Designing a minibinder against the endoribonuclease YbeY

The target is YbeY from Candidatus Jorgensenbacteria, a member of a bacterial enzyme family involved in ribosomal RNA maturation.

Target sequence: MGIQVITLNKKGERLKKIVLFIAEKSLVYLKKEEIYLEIYLADEFLMKEINQKFRHQDKRAKVLSFIEPKNFPHPETKNKVLGEIYLNSDYFSKTGQPKKELVFFLVHGLLHLLGYEHFKKRDRIKMERLNEKICQDVLYCH

The starting binder has 63 residues: QSMILNYIDIKVKPQIKYFLQKGTPLEEIEEYINEVLKLVKSEKDREELYKEFIEEIEKLLKQ

Computed backbone of the complex, before any changes:
């Protein structure tokens, strides 16, 4: 299992352990243990820059995920590279921020990288049910 | 091309920081940069990105 949680600012350091735990537990649940994934803990400014470049939106982004382009170099691993998740560490590190919101957004991003889509109603319902089951496992199961 | 250029611009600087954090030898980081730049068709864009990424390495090594 190749999950790398990369801190791009100081605030992200305190999120590192819980983000790794959520991602590891989610991938075990999904039986996707032979993959490579990078999770960047990014500040608000980087999140906004990425959101503008890819979605042309000038608003706060909490989680952004990107499937790696075909043939992009990945010398770090032989495993299949899913891509990258960027988490807004300024948002998720605030005092009083609910842990289950972090779990929800990270699991949602993972499902998108794994090819779960919600363009059709049937696919959306399936993805939402799976998201709920994974969140339950992460939050309450050992 | 503009989609791949945007991805490269977003992805490579965080990747360089991660490589430096874990002690990746500089020659391997430069090899990574060169492999990424093979995806860029414009020689002008490749030259500009190469300079940008080398400057990022130098900046991070000074910290």
């Amino acid at each position: 299992m190749g999950i790398q949680v990369i801190t791009l600012n100081k605030k992200g350091e305190r999120l590192k352990k819980i983000v790794l735990f959520i991602a590891e537990k989610s991938l075990v649940y999904l039986k996707k243990e032979e993959i490579y994934l990078e999770i960047y803990l990014a500040d608000e400014f980087l999140m906004k820059e990425i959101n503008q470049k890819f979605r042309h939106q000038d608003k706060r982004a909490k989680v952004l995920s990107f499937i790696e382009p075909k043939n992009f170099p990945h010398p770090e691993t032989k495993n299949k590279v899913l891509g990258e998740i960027y988490l807004n560490s300024d948002y998720f590190s605030k005092t009083g921020q609910p842990k289950k919101e972090l779990v929800f957004f990270l699991v949602h991003g993972l499902l998108h990288l794994l090819g779960y889509e919600h363009f059709k109603k049937r696919d959306r319902i399936k993805m939402e049910r799976l998201n709920e089951k994974i969140c339950q496992d992460v939050l309450y199961c050992h | 091309q503009s989609m791949i250029l945007n991805y490269i611009d977003i992805k490579v600087k965080p990747q360089i920081k991660y490589f430096l954090q874990k002690g990746t030898p500089l020659e391997e980081i430069e090899e990574y940069i060169n492999e990424v730049l093979k995806l860029v068709k414009s020689e002008k864009d490749r030259e500009e990105l190469y300079k940008e990424f080398i400057e990022e390495i130098e900046k991070l090594l000074k910290q």

The site on the target spans strands carrying Q4, I6, E38, Y40, E84 and Y86, a helical patch around I50, K53 and F54, and a loop from E68 to E76. The binder lays its first helix across the site and brings its second against the loop. All structures and effects described here come from computational prediction, and none has been measured. Each variant is compared with the current lead, initially the starting binder.

I10V+Y32T+E35P is predicted to bind far more weakly, and the complex can no longer be modelled reliably. In the lead, binder I10 rests against target I50, F54 and Y86, while binder Y32 and E35 both touch target P73. The variant shortens the side chains at 10 and 32 and puts a proline in the second helix. Any of these could be responsible.

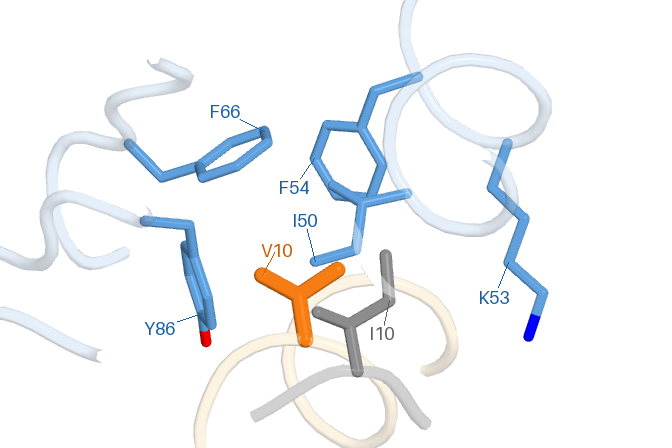
I10V, with the variant laid onto the earlier design's pose near target I50, F54 and Y86; old side chains are gray, new ones orange and target residues blue. Dashes in these pictures mark polar contacts in a single prediction; some don't hold up in repeat predictions, and the text doesn't count them.

F19Y leaves predicted binding essentially unchanged. Either ring lies against target E76, and the added hydroxyl finds no new partner. The starting binder remains the lead.

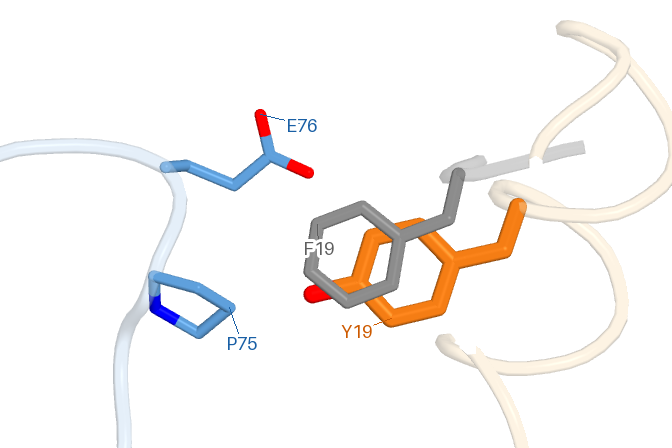
F19Y beside target P75 and E76.

Y7D+K11F+Y18R is computed to be strongly unfavorable, with no dependable placement of the binder. In the lead, binder Y7 nestles against target F66, P69 and F72 and hydrogen bonds to E84. Binder K11 forms salt bridges with target E38 and E84, and binder Y18 lies over target Q4 and I6. Adding an acid and removing a lysine beside target glutamates looks like a poor electrostatic match, though the mutations cannot be judged separately.

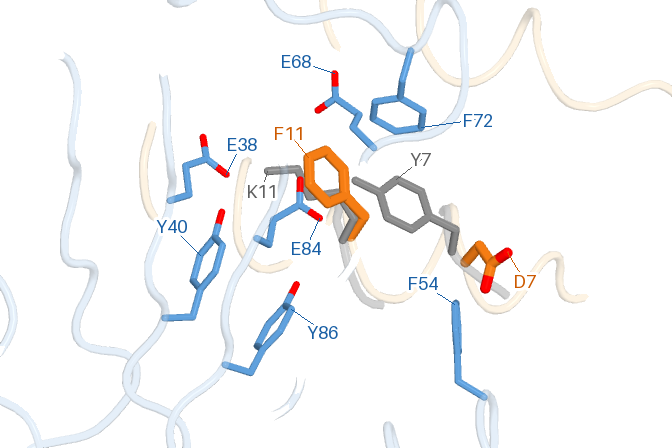
K11F and Y7D, laid onto the earlier design's pose, with target E38, Y40, F72 and E84.

Q15K is predicted to bind more tightly. The glutamine only grazes target E38, Y40 and E76, whereas the lysine lies along E38 and forms salt bridges with it and E76. A long, positive side chain appears to suit this acidic spot, enough to outweigh the lost hydrogen bond between binder K11 and target Y40. This variant becomes the current lead.

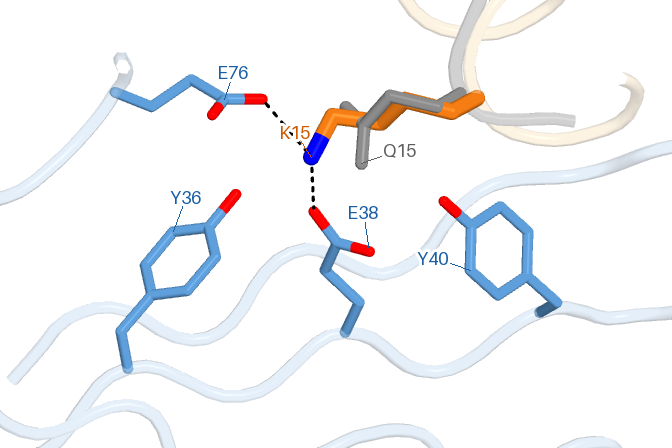
Q15K among target Y36, E38, Y40 and E76.

For K15Q+F19W+Y32T, the computed effect is very unfavorable. Returning to glutamine trades the salt bridges to target E38 and E76 for a hydrogen bond to Y40. Binder W19 gains contact with target P75, but binder T32 keeps only P75 and loses P73. Undoing the previous gain probably explains part of the drop, and the smaller residue at 32 may add to it.

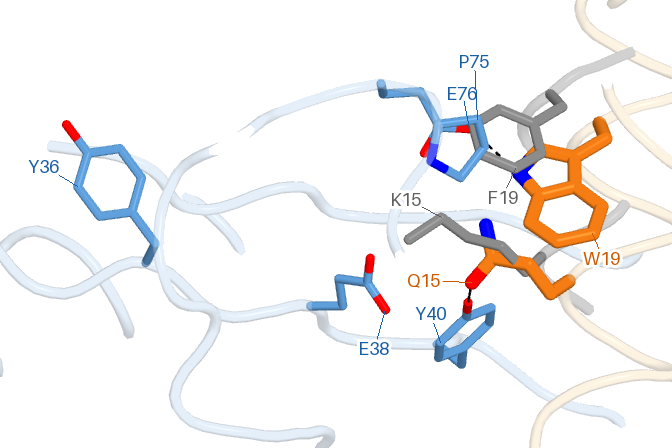
K15Q and F19W with target E38, Y40, P75 and E76.

E35V is predicted to weaken binding. Valine still touches target P73, as the glutamate does, but neighboring binder Y32 loses its contact with that proline. Valine is beta-branched and less at home in a helix, so it may disturb how the second helix meets the loop.

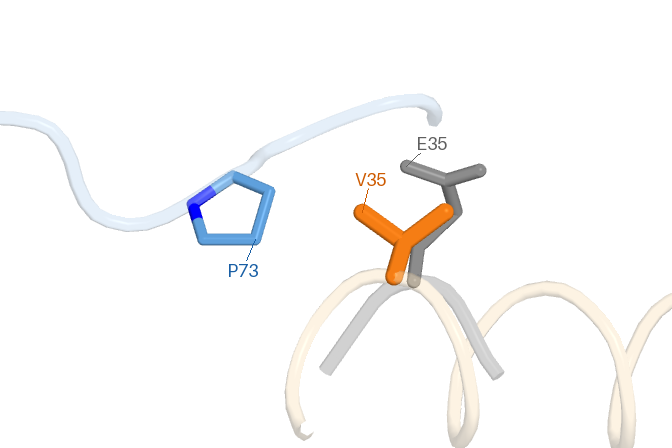
E35V next to target P73.

V36A is computed to be about neutral. Alanine keeps the valine's contacts with target F72 and P73. Around it, binder Y32 gains target F72 and binder L39 gains target N71, while binder I8 loses target F72. The extra bulk of valine seems dispensable, but the lead keeps it at this stage.

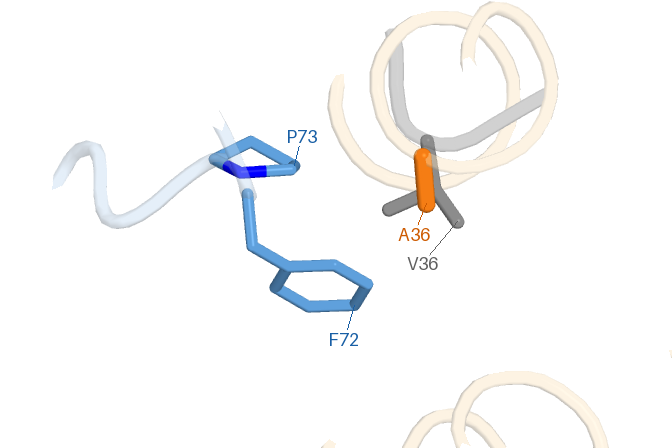
V36A against target F72 and P73.

With D9Y+K11F+P14W, predicted binding is much weaker and the binder's position becomes uncertain. Binder D9 normally pairs with target K53, although it also sits near the like-charged E49. Binder K11 pairs with target E38 and E84, and binder P14 fits against target L8 and Y40. Large aromatics could both remove the charge pairing and crowd the first helix off the surface, but no single mutation can be blamed.

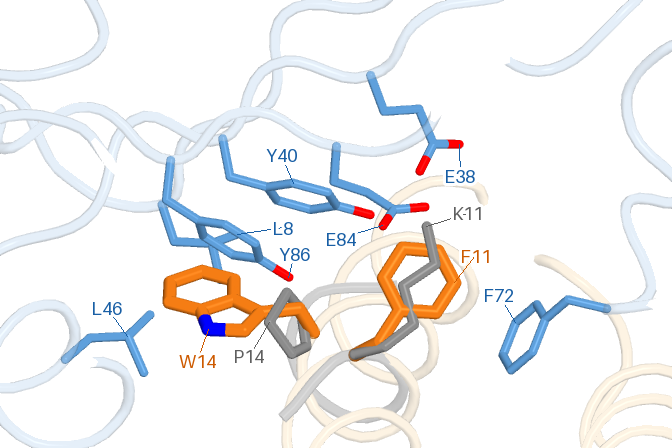
K11F and P14W with target L8, E38, Y40 and E84.

F19P is computed to be highly unfavorable and yields no trustworthy model of the complex. Binder F19 only brushes target P75 and E76 in the current lead, so lost contact hardly accounts for this. Since tyrosine is tolerated here, a likelier cause is that proline, lacking a backbone amide hydrogen, disrupts the first helix.

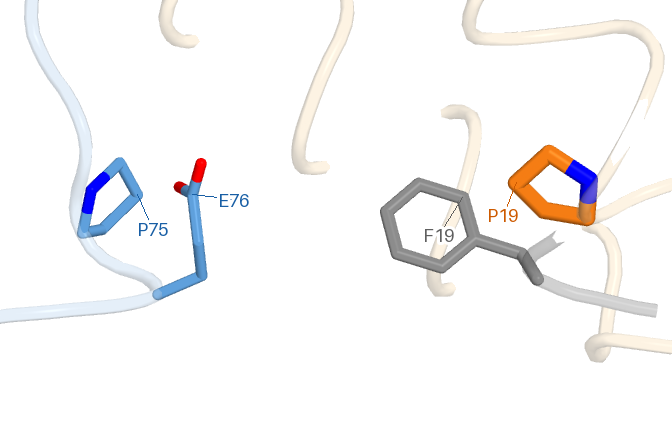
F19P near target P75 and E76.

Y32I is also predicted to bind far more weakly, again without a reliable binding mode. The tyrosine lies against target P73 and P75, and aromatic faces stack well on proline rings. Isoleucine is hydrophobic but shorter and branched, which suggests that this position needs the ring's shape and reach.

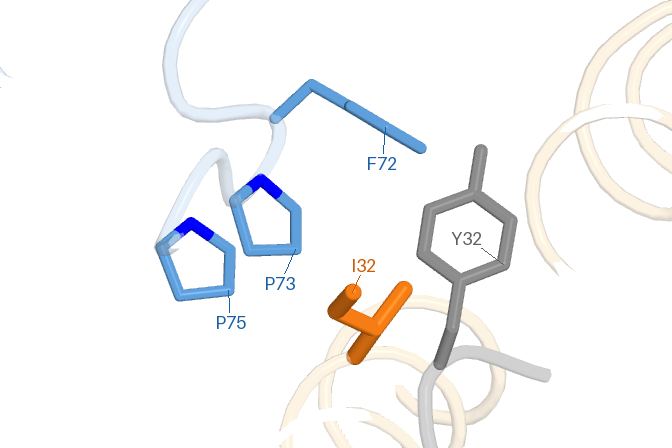
Y32I with target F72, P73 and P75.

Y7E comes out as unfavorable in the calculation. Glutamate still touches target P69 and F72, but it loses the tyrosine's hydrogen bond to E84 and brings negative charge close to both E68 and E84. Binder K11 gains a salt bridge to target E68, while binder K17 and Q21 lose their hold on target L8 and T7. Charge repulsion and the missing ring are plausible causes.

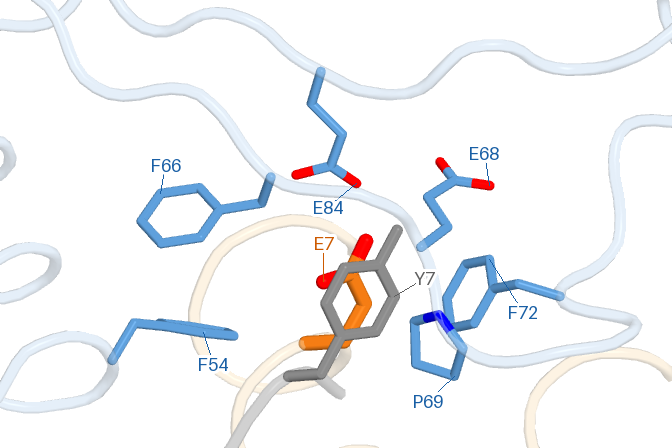
Y7E among target E68, P69, F72 and E84.

P14E is predicted to bind more weakly. The glutamate retains the proline's contacts with target L8 and Y40 and also reaches L46, but this places a charge in largely nonpolar surroundings. Other contacts shift too: binder K11 gains a salt bridge to target E68, while binder I8 leaves target F72 and binder K17 loses its hydrogen bond to target L8. The compact proline may simply fit this spot better.

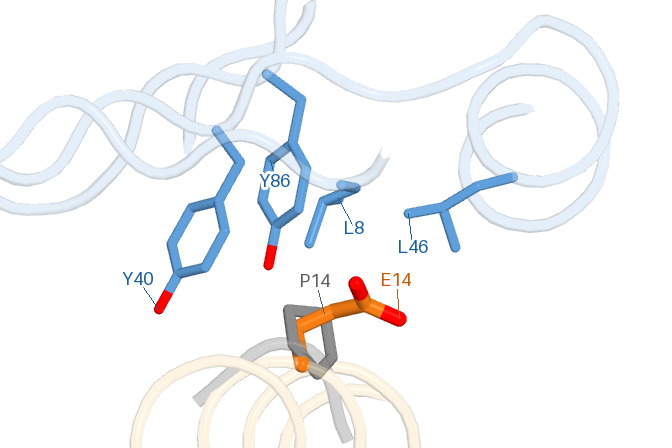
P14E with target L8, Y40, L46 and Y86.

K17V is computed to be favorable. The lysine touches target L8 and hydrogen bonds to its backbone, whereas valine keeps only the nonpolar contact. Binder Y18 also loses its hydrogen bond to target Q4, so the contacts alone do not explain the gain. A small hydrophobic residue may be a better neighbor for leucine than a flexible, charged one. The current lead now carries Q15K+K17V.

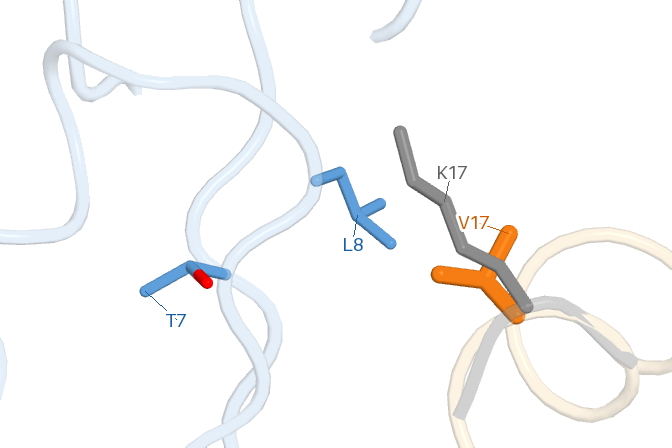
K17V beside target T7 and L8.

Y18H+Y32F+V36A is predicted to tighten binding. Binder H18 covers target Q4 and I6 as the tyrosine does. Binder F32 lies against target F72 and P73 instead of P73 and P75, and binder A36 keeps only P73, perhaps leaving the ring room to approach F72. Elsewhere, binder Y7 gains a hydrogen bond to target E68. V36A alone was neutral in an earlier lead, which hints at the other mutations or the combination, but does not settle the credit. All three join the current lead.

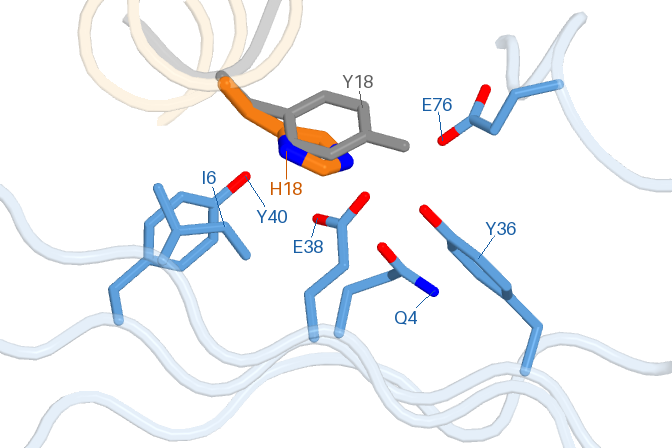
Y18H with target Q4, I6, Y36 and E76.

Y7F+P14Y+K15Y is computed to be markedly unfavorable. Binder F7 keeps the tyrosine's packing and adds target F54, but without the hydroxyl it cannot hydrogen bond to E68 or E84. Binder Y15 hydrogen bonds to target E38 and H74 but gives up the lysine's salt bridges to E38 and E76. Binder Y14 adds contact with target L46. The extra aromatic contact apparently fails to replace the polar pairing, though each mutation's share is unknown.

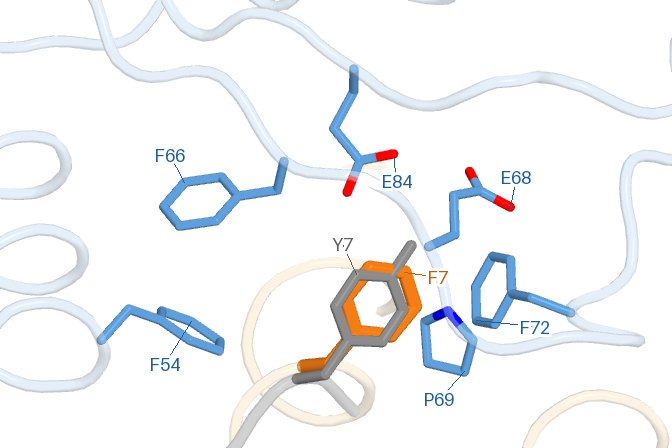
Y7F among target F54, E68, P69, F72 and E84.

M3F+Q21A+L39H is predicted to bind much more weakly, and no credible complex emerges. In the lead, binder M3 touches target F54, binder Q21 hydrogen bonds to the backbone of target T7, and binder L39 rests against target N71 and F72. Alanine cannot make that hydrogen bond and histidine is more polar than leucine, but which change matters most is unresolved.

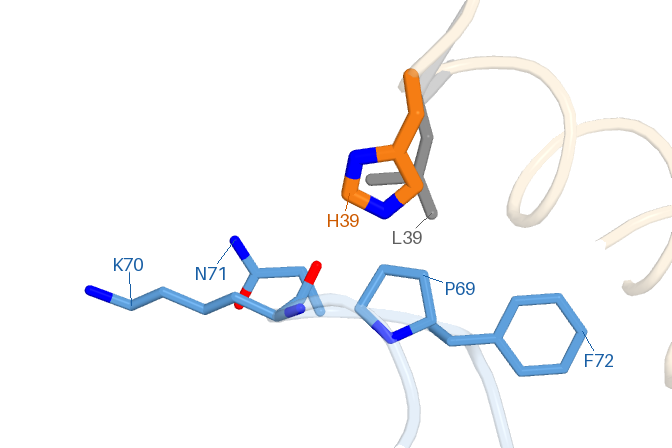
L39H, laid onto the earlier design's pose, with target P69, K70, N71 and F72.

Q21K is computed to be unfavorable. The lysine keeps the hydrogen bond to the backbone of target T7, adds one to its side chain and forms a salt bridge with target E13. However, binder Y7 loses its hydrogen bond to target E68, and binder K15 loses its own to target H74. New contacts at the edge may come at the expense of the central fit.

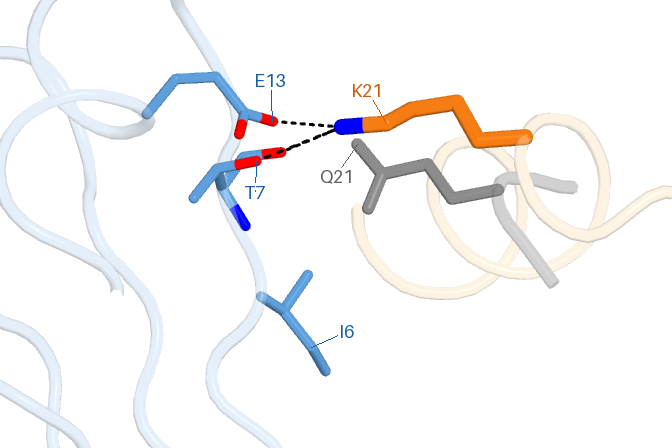
Q21K with target I6, T7 and E13.

M3P makes no appreciable difference to predicted binding. Proline retains little of the methionine's contact with target F54, and other contacts are exchanged, with binder I4 gaining target P69 and binder V12 losing target F72. Proline is probably tolerated because it sits at the start of the helix, where it disrupts little hydrogen bonding. The lead keeps M3.

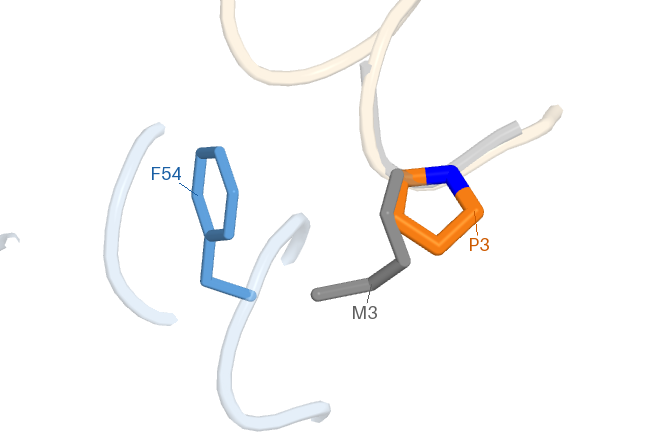
M3P near target F54.

L39W is predicted to weaken binding greatly. Leucine sits against target N71 and F72, while tryptophan touches P69, K70 and N71 and leaves F72. Binder V12 also loses target F72, binder K11 loses target Y40, and binder Y7 loses its hydrogen bond to target E68. The larger ring seems to fit poorly against the loop and to unsettle the first helix as well.

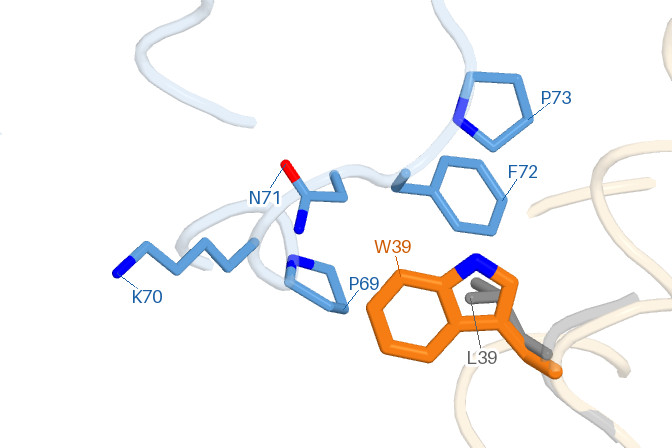
L39W with target P69, K70, N71, F72 and P73.

The best design overall carries Q15K+K17V+Y18H+Y32F+V36A. It is predicted to bind far more tightly than the starting binder, and its interface is modelled with confidence.

Final sequence: QSMILNYIDIKVKPKIVHFLQKGTPLEEIEEFINEALKLVKSEKDREELYKEFIEEIEKLLKQ

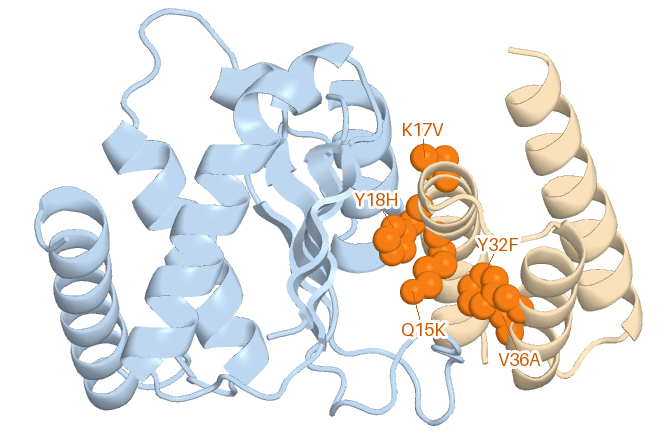
The whole final complex, with the target pale blue, the binder pale orange and side chains that differ from the start as orange spheres.

The predictions favor a binder that meets the target's acidic residues with positive charge and hydrogen bond donors. At binder position 15, that means a lysine reaching target E38 and E76. At binder position 7, it means a tyrosine whose ring meets target P69 and F72 and whose hydroxyl reaches E68 and E84. Binder K11, paired with target E38, E68 and E84, and binder I10, against target I50 and F54, also look worth keeping, although neither was changed in isolation.

Around target F72 and P73, the models favor an aromatic ring at binder position 32 and leucine at 39, with glutamate preferred to valine at 35 and alanine sufficient at 36. Near target L8, they favor compact nonpolar residues, with proline at binder position 14 and valine at 17. Glutamine is preferred to lysine at binder position 21, while 18 accommodates histidine and 3 and 19 allow some variation.

The changes to avoid, on these predictions, are acids at binder positions 7 and 14, loss of the ring at 32, tryptophan at 39 and proline at 19. An added contact counts for little when it comes with losses in the central fit against target F72 and the nearby glutamates.